Biochemist: A proline sits at the start of a helix on our target, the bacterial 50S ribosomal protein L30, and a nanobody is modelled against it.

The target reads: MLRIKLVKSPIGQNPKNRATTQALGLRKISQVIEKEDTPSVRGMVHAIHHMLQVWDGETLIHDGTKVRKKATRKGRKPSEKRGADK

The starting nanobody, numbered sequentially along its chain, reads: QVQLVESGGGLVQAGGSLRLSCAASGIFSSISYMGWYRQAPGKERELVAGIVGIGGPTYYADSVKGRFTISRDNAKNTVYLQMNSLKPEDTAVYYCAAGRLTSSGKDYWGQGTQVTVSS

Backbone model:
């Protein structure tokens, strides 16, 4: 049995991730549901794990609050910064 | 009429490697998730690794992270589990599994393949 908590809003997600959230029965941030550990449930959980906290019994196996987005900050392109003096 | 066929299990010494294969046959056009579960004697079944869709996210249990690698060959509709640095605690029956990312999707299971790691 898995305990699943929604920790990120589905509103800002692409249509596929929103549909997956809805298929799990999650609607609002902080909502908690329980689901059987099946391949279909695991597939949904893994697809949107960045939006979830998931427990297997008492063990936290996914923590979306700790899924740090890779730095997506725009790095300076070398040509942009150096174009003036080259 | 959907069938998952595992292969690659066997007996190996600790520190060794095995590669499991899972070929999907039948009508699997809508399968979005494939993965590997394992069950040791007297223990509950646990997820080992999974892969979502084509090129989608992968998952690994903490106990196998860095040692096991899941991959998928979409042309062959086959999933692989490369198991390196095997330990006696990896001894279990390994099951291939598949499912759809829907509330009404069917789950599919292989018959299992035994992996035994001797010390």
């Amino acid at each position: 049995m898995l305990r699943i908590k929604l920790v990120k809003s589905p509103i800002g997600q692409n249509p596929k991730n929103r549909a997956t959230t809805q298929a799990l029965g999650l609607r609002k941030i902080s909502q908690v549901i329980e689901k059987e550990d099946t391949p279909s449930v695991r597939g949904m959980v893994h697809a949107i794990h960045h939006m979830l906290q998931v427990w297997d019994g008492e063990t936290l196996i996914h923590d979306g609050t700790k899924v740090r987005k890779k730095a997506t900050r725009k790095g300076r392109k070398p040509s942009e910064k150096r174009g003036a003096d080259k | 009429q959907v069938q998952l066929v595992e292969s690659g299990g066997g007996l190996v010494q600790a520190g060794g490697s095995l590669r499991l294969s899972c070929a999907a046959s039948g009508i699997f056009s809508s399968i979005s998730y494939m993965g590997w579960y394992r069950q040791a004697p007297g223990k509950e079944r646990e997820l080992v690794a999974g892969i979502v869709g084509i090129g989608g996210p992968t998952y690994y249990a903490d106990s196998v992270k860095g040692r096991f690698t899941i991959s998928r060959d979409n042309a062959k509709n086959t999933v692989y589990l490369q198991m390196n640095s095997l330990k006696p605690e990896d001894t279990a029956v390994y099951y291939c599994a598949a499912g759809r990312l829907t509330s009404s999707g069917k789950d599919y299971w292989g018959q299992g393949t035994q992996v035994t790691v001797s010390s």

How do they meet?

Structural biologist: That proline, Pro39, is surrounded by the binder's Tyr33, Tyr37, Ala97, Asp107 and Trp109. CDR2 reaches the target's His46, while CDR3 meets Ser40, Gly43 and Met44. All structures and outcomes here are computed, with nothing measured in a lab.

Biochemist: What happens if we change the binder's tyrosine 33 to isoleucine, tyrosine 59 to phenylalanine, leucine 101 to isoleucine and threonine 102 to proline?

Structural biologist: It scores level with the start, which remains the current lead. Ile33 keeps the target's Pro39 but loses His46, Phe59 moves from His46 and His62 to Arg42, and Ile101 preserves leucine's contacts. Gains around the target's Thr38 may offset the losses.

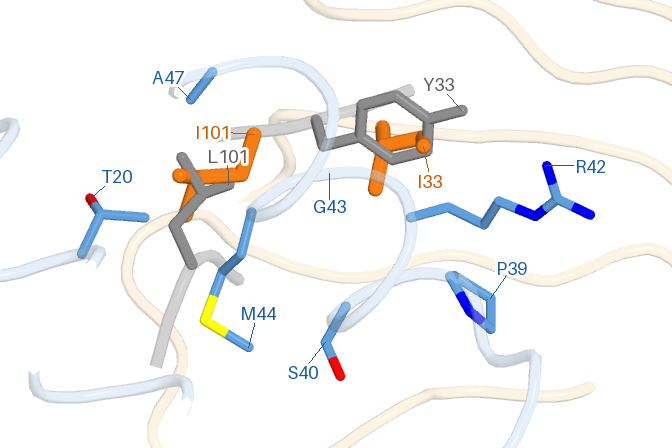
Tyrosine 33 to isoleucine and leucine 101 to isoleucine near Pro39 and Gly43, with old side chains gray, new ones orange and target residues blue. The close-ups each come from a single predicted structure, whose polar contacts are dashed; the text goes by what most predictions agree on, which may be fewer bonds.

Biochemist: And tyrosine 33 to phenylalanine alone?

Structural biologist: Predicted affinity increases, making this the current lead. This CDR1 ring stays against the target's Pro39 and Arg42 but leaves Gly43 and His46, while framework Tyr37 gains a hydrogen bond to the Thr38 backbone. Shedding the hydroxyl may let the binder settle better around the nonpolar proline.

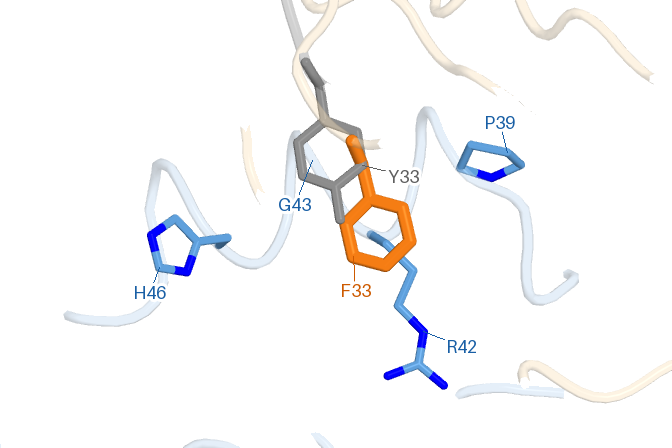
Tyrosine 33 to phenylalanine beside target Pro39 and Arg42.

Biochemist: In CDR3, take arginine 100 to glycine, threonine 102 to glycine, serine 103 to proline and glycine 105 to serine.

Structural biologist: That scores above the current lead, and all four swaps carry forward. Where Ser103 only grazed the target's Ala23, Pro103 rests on Lys16, Ala19 and Thr20. Ser105 trades a backbone hydrogen bond to Ser40 for packing, and the binder's Tyr59 and Asp62 gain hydrogen bonds to the target's His46 and Thr59, respectively. The glycines may help the loop bend, though no swap is isolated.

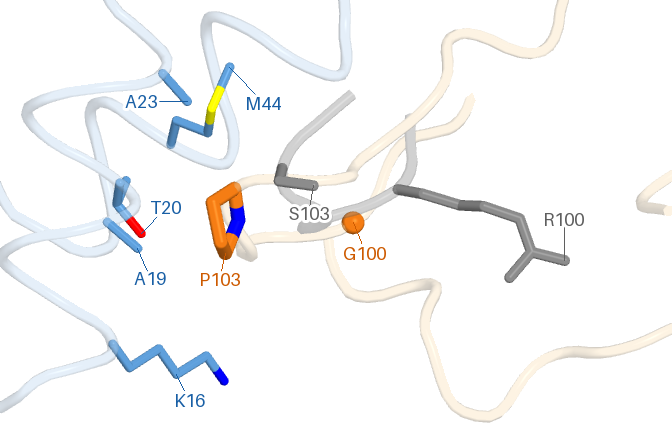
Serine 103 to proline and arginine 100 to glycine, with target Lys16, Ala19 and Thr20.

Biochemist: What about leucine 101 to tyrosine?

Structural biologist: Predicted affinity decreases sharply. Leucine lay on the target's Gly43 and His46, whereas tyrosine contacts Lys16 instead. Glycine leaves a helix surface exposed, which probably suits an aliphatic side chain better than a long, polar-tipped ring.

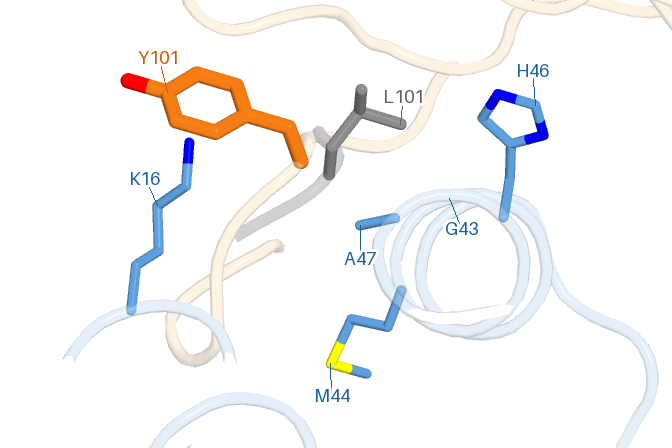
Leucine 101 to tyrosine near target Lys16, Gly43 and His46.

Biochemist: Suppose we combine phenylalanine 33 to tyrosine, tyrosine 59 to isoleucine and leucine 101 to valine.

Structural biologist: The candidate scores far below the current lead. Tyr33 keeps its partners, but Ile59 cannot hydrogen-bond to the target's His46 and also leaves His62. The shorter Val101 retains only Gly43. Any of the three could contribute.

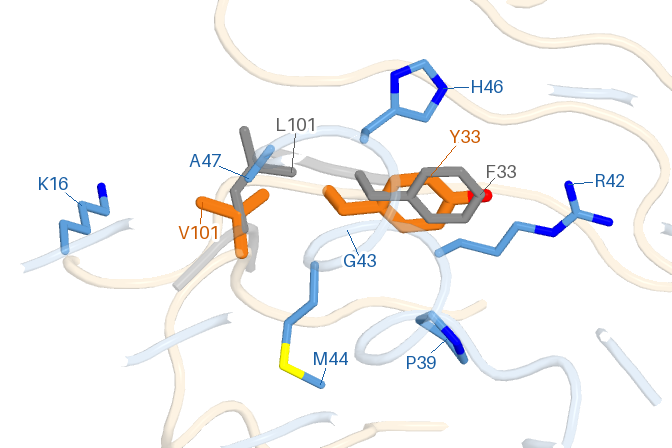
Leucine 101 to valine and phenylalanine 33 to tyrosine, with target Pro39, Gly43 and His46.

Biochemist: How about valine 52 to threonine, proline 57 to tyrosine and serine 105 to proline?

Structural biologist: There is a large decrease in predicted affinity, and no reliable binding pose emerges. Val52 and Pro57 both touched the target's His46, and Ser105 touched Ser40, but without new contacts the cause stays open.

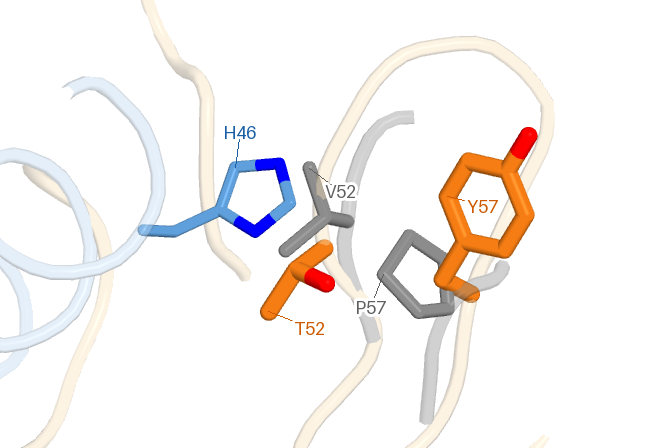
Proline 57 to tyrosine and valine 52 to threonine by target His46, laid onto the earlier pose.

Biochemist: Consider isoleucine 31 to aspartate, proline 57 to threonine and aspartate 107 to serine.

Structural biologist: This scores above the current lead and replaces it. Ser107 keeps aspartate's hydrogen bonds to the target's Thr38 and Ser40, perhaps at a lower cost than burying a charge. Thr57 still meets His46, position 31 makes no lasting contact either way, and Ser105 gains Met44. The credit cannot be divided.

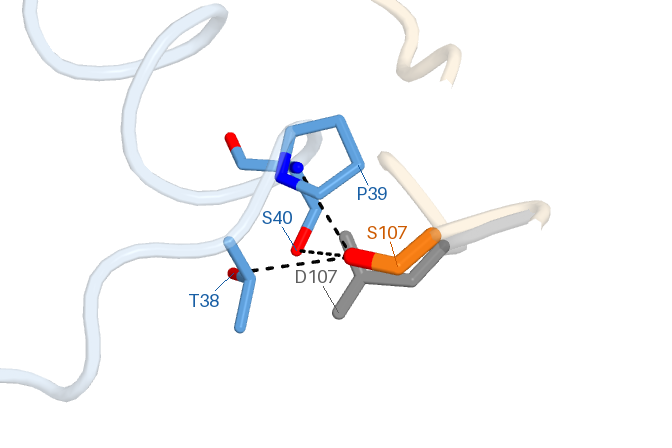
Aspartate 107 to serine beside target Thr38, Pro39 and Ser40.

Biochemist: What do tyrosine 59 to tryptophan, glycine 100 to leucine and leucine 101 to tryptophan do?

Structural biologist: Together they score well below the current lead. Trp59 touches the target's His46 but loses tyrosine's hydrogen bonds to both histidines. Trp101 adds Met44 and Leu100 only brushes Ser40, while Pro103 leaves Lys16 and Ala19. The added bulk may displace CDR3.

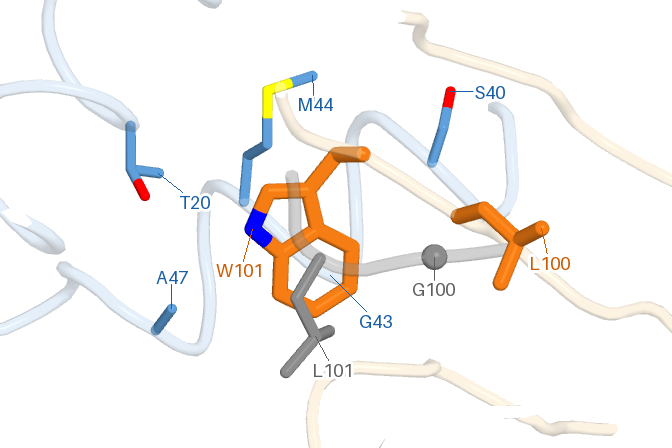
Leucine 101 to tryptophan and glycine 100 to leucine near target Gly43 and Met44, with the old binder laid onto the new pose.

Biochemist: And phenylalanine 33 to tyrosine, glycine 99 to leucine, glycine 100 to alanine and leucine 101 to phenylalanine?

Structural biologist: Predicted affinity decreases steeply, leaving no trustworthy pose. Both glycines skimmed the target's helix around Ser40, so crowding is plausible but unconfirmed.

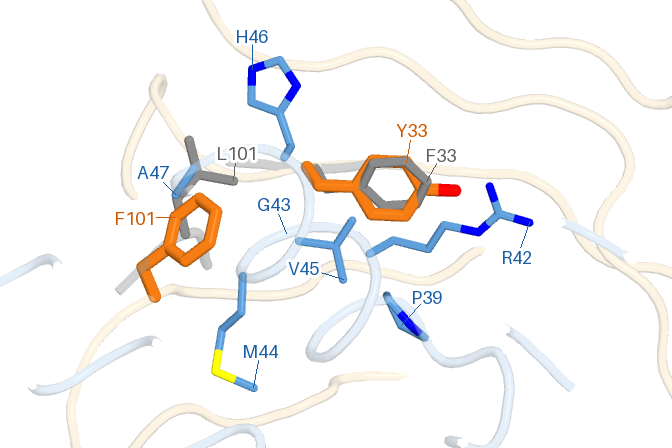
Leucine 101 to phenylalanine and phenylalanine 33 to tyrosine near target Pro39 and Gly43, laid onto the earlier pose.

Biochemist: Take phenylalanine 33 to tyrosine with threonine 57 to aspartate and alanine 98 to phenylalanine.

Structural biologist: It scores below the current lead. Tyr33 adds the target's Gly43, Asp57 keeps His46, and Phe98, like alanine, only grazes Pro39. Elsewhere, Tyr37 loses its hydrogen bond to the Thr38 backbone and Trp109 leaves Thr38, which may explain the decline.

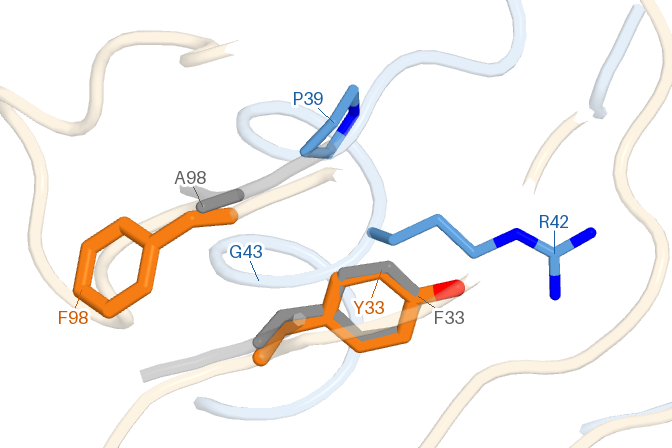
Phenylalanine 33 to tyrosine and alanine 98 to phenylalanine near target Pro39 and Gly43.

Biochemist: How do phenylalanine 33 to tyrosine, glycine 99 to asparagine and serine 107 to aspartate fare?

Structural biologist: Predicted affinity decreases greatly. Asn99 presses on the target's Pro39 and Ser40, which glycine merely brushed, but Asp107 lacks serine's hydrogen bond to Thr38, and Tyr37 loses its bonds to Asp37 and Thr38. The new packing seems a poor exchange.

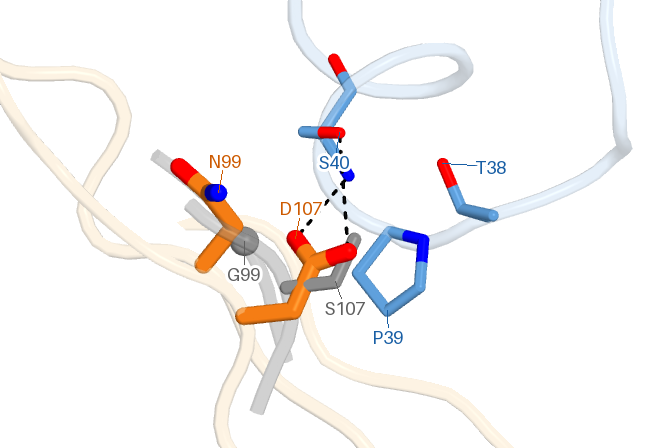
Serine 107 to aspartate and glycine 99 to asparagine beside target Thr38, Pro39 and Ser40.

Biochemist: What about phenylalanine 33 to leucine by itself?

Structural biologist: That scores far below the current lead, with no dependable pose. A flat ring probably covers the target's Pro39 and Arg42 better, although isoleucine was tolerated earlier in a different background.

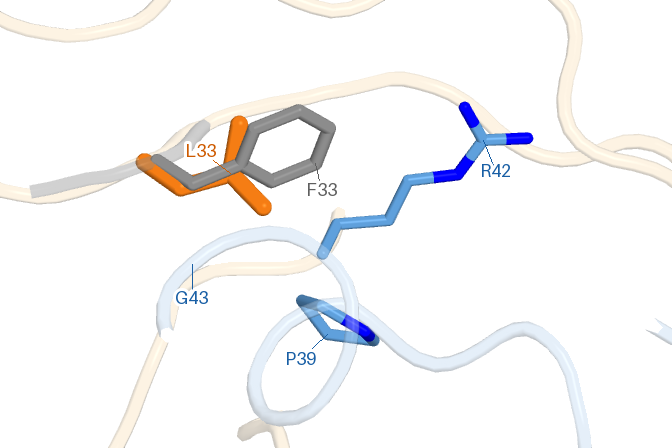
Phenylalanine 33 to leucine by target Pro39 and Arg42, laid onto the earlier pose.

Biochemist: And serine 107 to arginine?

Structural biologist: This single swap brings a steep decrease in predicted affinity, and the pose becomes uncertain. Serine hydrogen-bonded to the target's Thr38 and Ser40 at close range, where arginine is probably too long to fit.

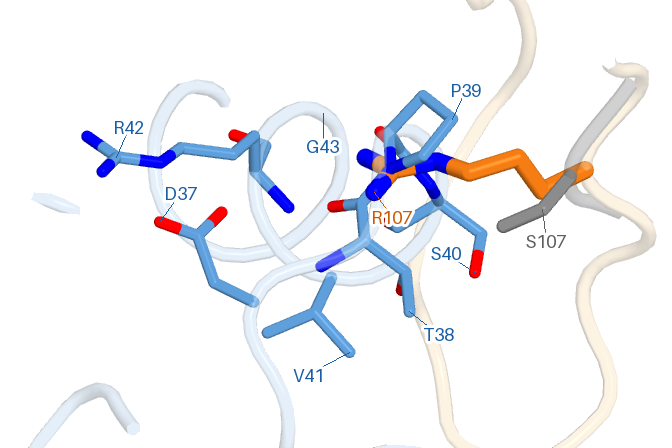
Serine 107 to arginine near target Thr38, Pro39 and Ser40, laid onto the earlier pose.

Biochemist: Suppose we make phenylalanine 33 to tryptophan, glycine 99 to methionine and leucine 101 to phenylalanine.

Structural biologist: The result scores far below the current lead. The binder docks differently: Trp33 abandons the target's Pro39 for Thr59 and Ile61, Met99 also meets Ile61, and Phe101 moves from Gly43 to Val45, His46, His49 and His62. The original site may not accommodate such bulk.

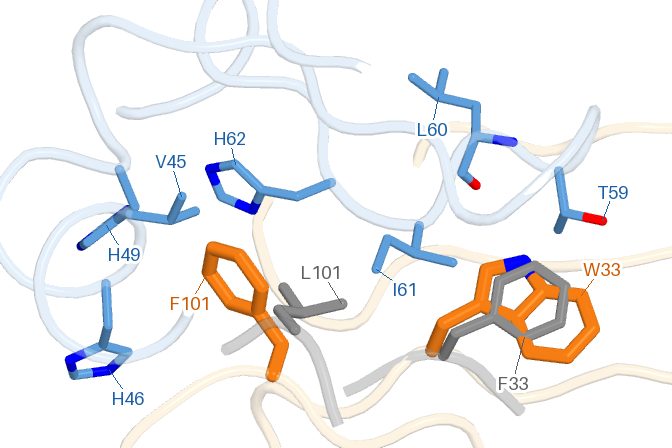
Leucine 101 to phenylalanine and phenylalanine 33 to tryptophan near target His46 and Ile61, with the old binder laid onto the new pose.

Biochemist: How about glycine 100 to leucine, proline 103 to arginine, lysine 106 to arginine and serine 107 to aspartate?

Structural biologist: Predicted affinity decreases substantially. Asp107 keeps serine's hydrogen bonds, and Asp31 gains a salt bridge to the target's Lys16. However, Arg103 loses proline's whole patch and Ser105 leaves Ser40 and Met44, suggesting the loop lifts away.

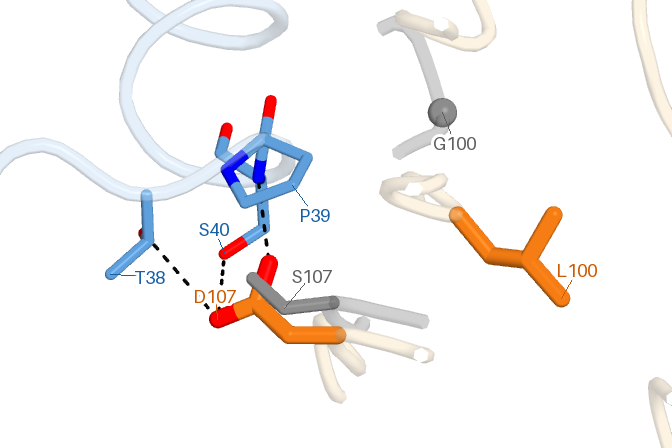
Serine 107 to aspartate and glycine 100 to leucine, with target Thr38, Pro39 and Ser40.

Biochemist: What does serine 105 to arginine do?

Structural biologist: It scores well below the current lead. Arginine keeps the target's Met44, reaches Ala23 and trades packing on Ser40 for a backbone hydrogen bond. Yet Pro103 comes off Lys16 and Ala19, so the long side chain may push its neighbor aside.

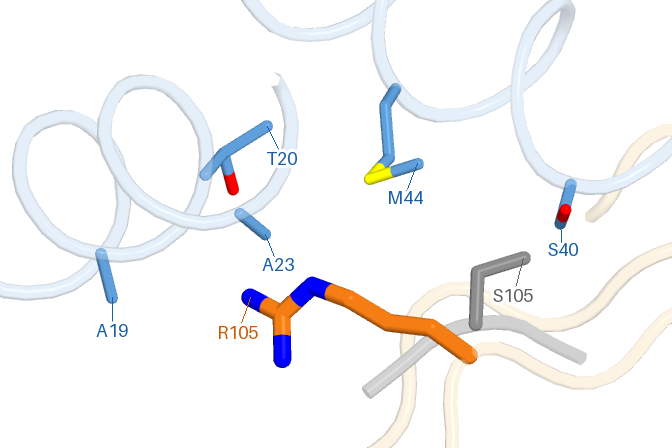
Serine 105 to arginine among target Ala23, Ser40 and Met44.

Biochemist: And phenylalanine 33 to tyrosine, tyrosine 59 to histidine, lysine 106 to glutamate and serine 107 to asparagine?

Structural biologist: The decrease in predicted affinity is large. Asn107 preserves serine's hydrogen bonds and Glu106 stays peripheral, but the shorter His59 loses tyrosine's bonds to the target's His46 and His62. Pro103 also leaves Lys16, so several losses may add up.

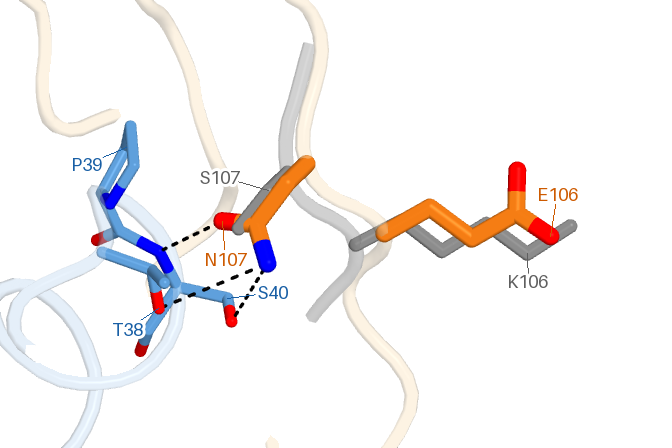
Serine 107 to asparagine and lysine 106 to glutamate near target Thr38 and Ser40.

Biochemist: Consider phenylalanine 33 to leucine, valine 52 to phenylalanine, glycine 99 to alanine and lysine 106 to arginine.

Structural biologist: This scores far below the current lead and yields no convincing pose. Leu33 already had that effect alone, so we learn little about the other swaps.

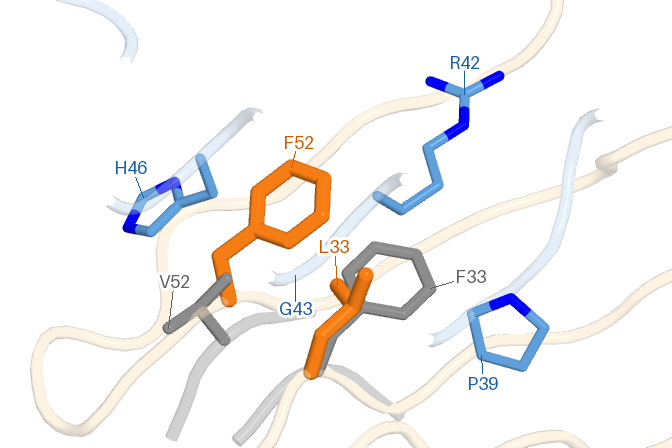
Phenylalanine 33 to leucine and valine 52 to phenylalanine near target Pro39 and His46, laid onto the earlier pose.

Biochemist: Which design comes out best?

Structural biologist: The one carrying Asp31, Phe33, Thr57, Gly100, Gly102, Pro103, Ser105 and Ser107. It scores far above the start, with a confidently predicted interface.

Its sequence is: QVQLVESGGGLVQAGGSLRLSCAASGIFSSDSFMGWYRQAPGKERELVAGIVGIGGTTYYADSVKGRFTISRDNAKNTVYLQMNSLKPEDTAVYYCAAGGLGPSSKSYWGQGTQVTVSS

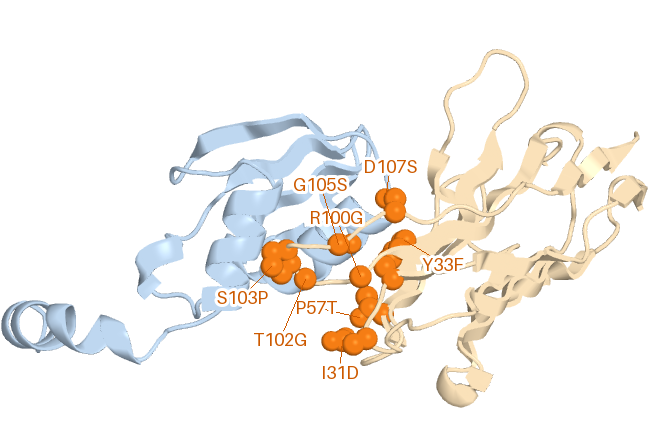
The final complex, with the target pale blue, the binder pale orange and side chains that differ from the start as orange spheres.

Biochemist: So what does this target want?

Structural biologist: The predictions favor enclosing its Pro39 with the binder's Phe33, Tyr37, Ala97 and Trp109, with a short hydrogen-bonding side chain such as Ser107 against Thr38 and Ser40. They favor aliphatic Leu101 on the target's Gly43, compact Pro103 against Lys16, Ala19 and Thr20, and small Ser105 beside Met44. Around the target's His46 and His62, the best design uses Val52, Thr57 and a hydrogen-bonding Tyr59.

Single swaps argue against leucine or tyrosine at binder position 33, tyrosine at 101, and arginine at 105 or 107. Enlarging Gly99 or Gly100 and replacing Tyr59 also look unfavorable, though that evidence comes only from combined swaps.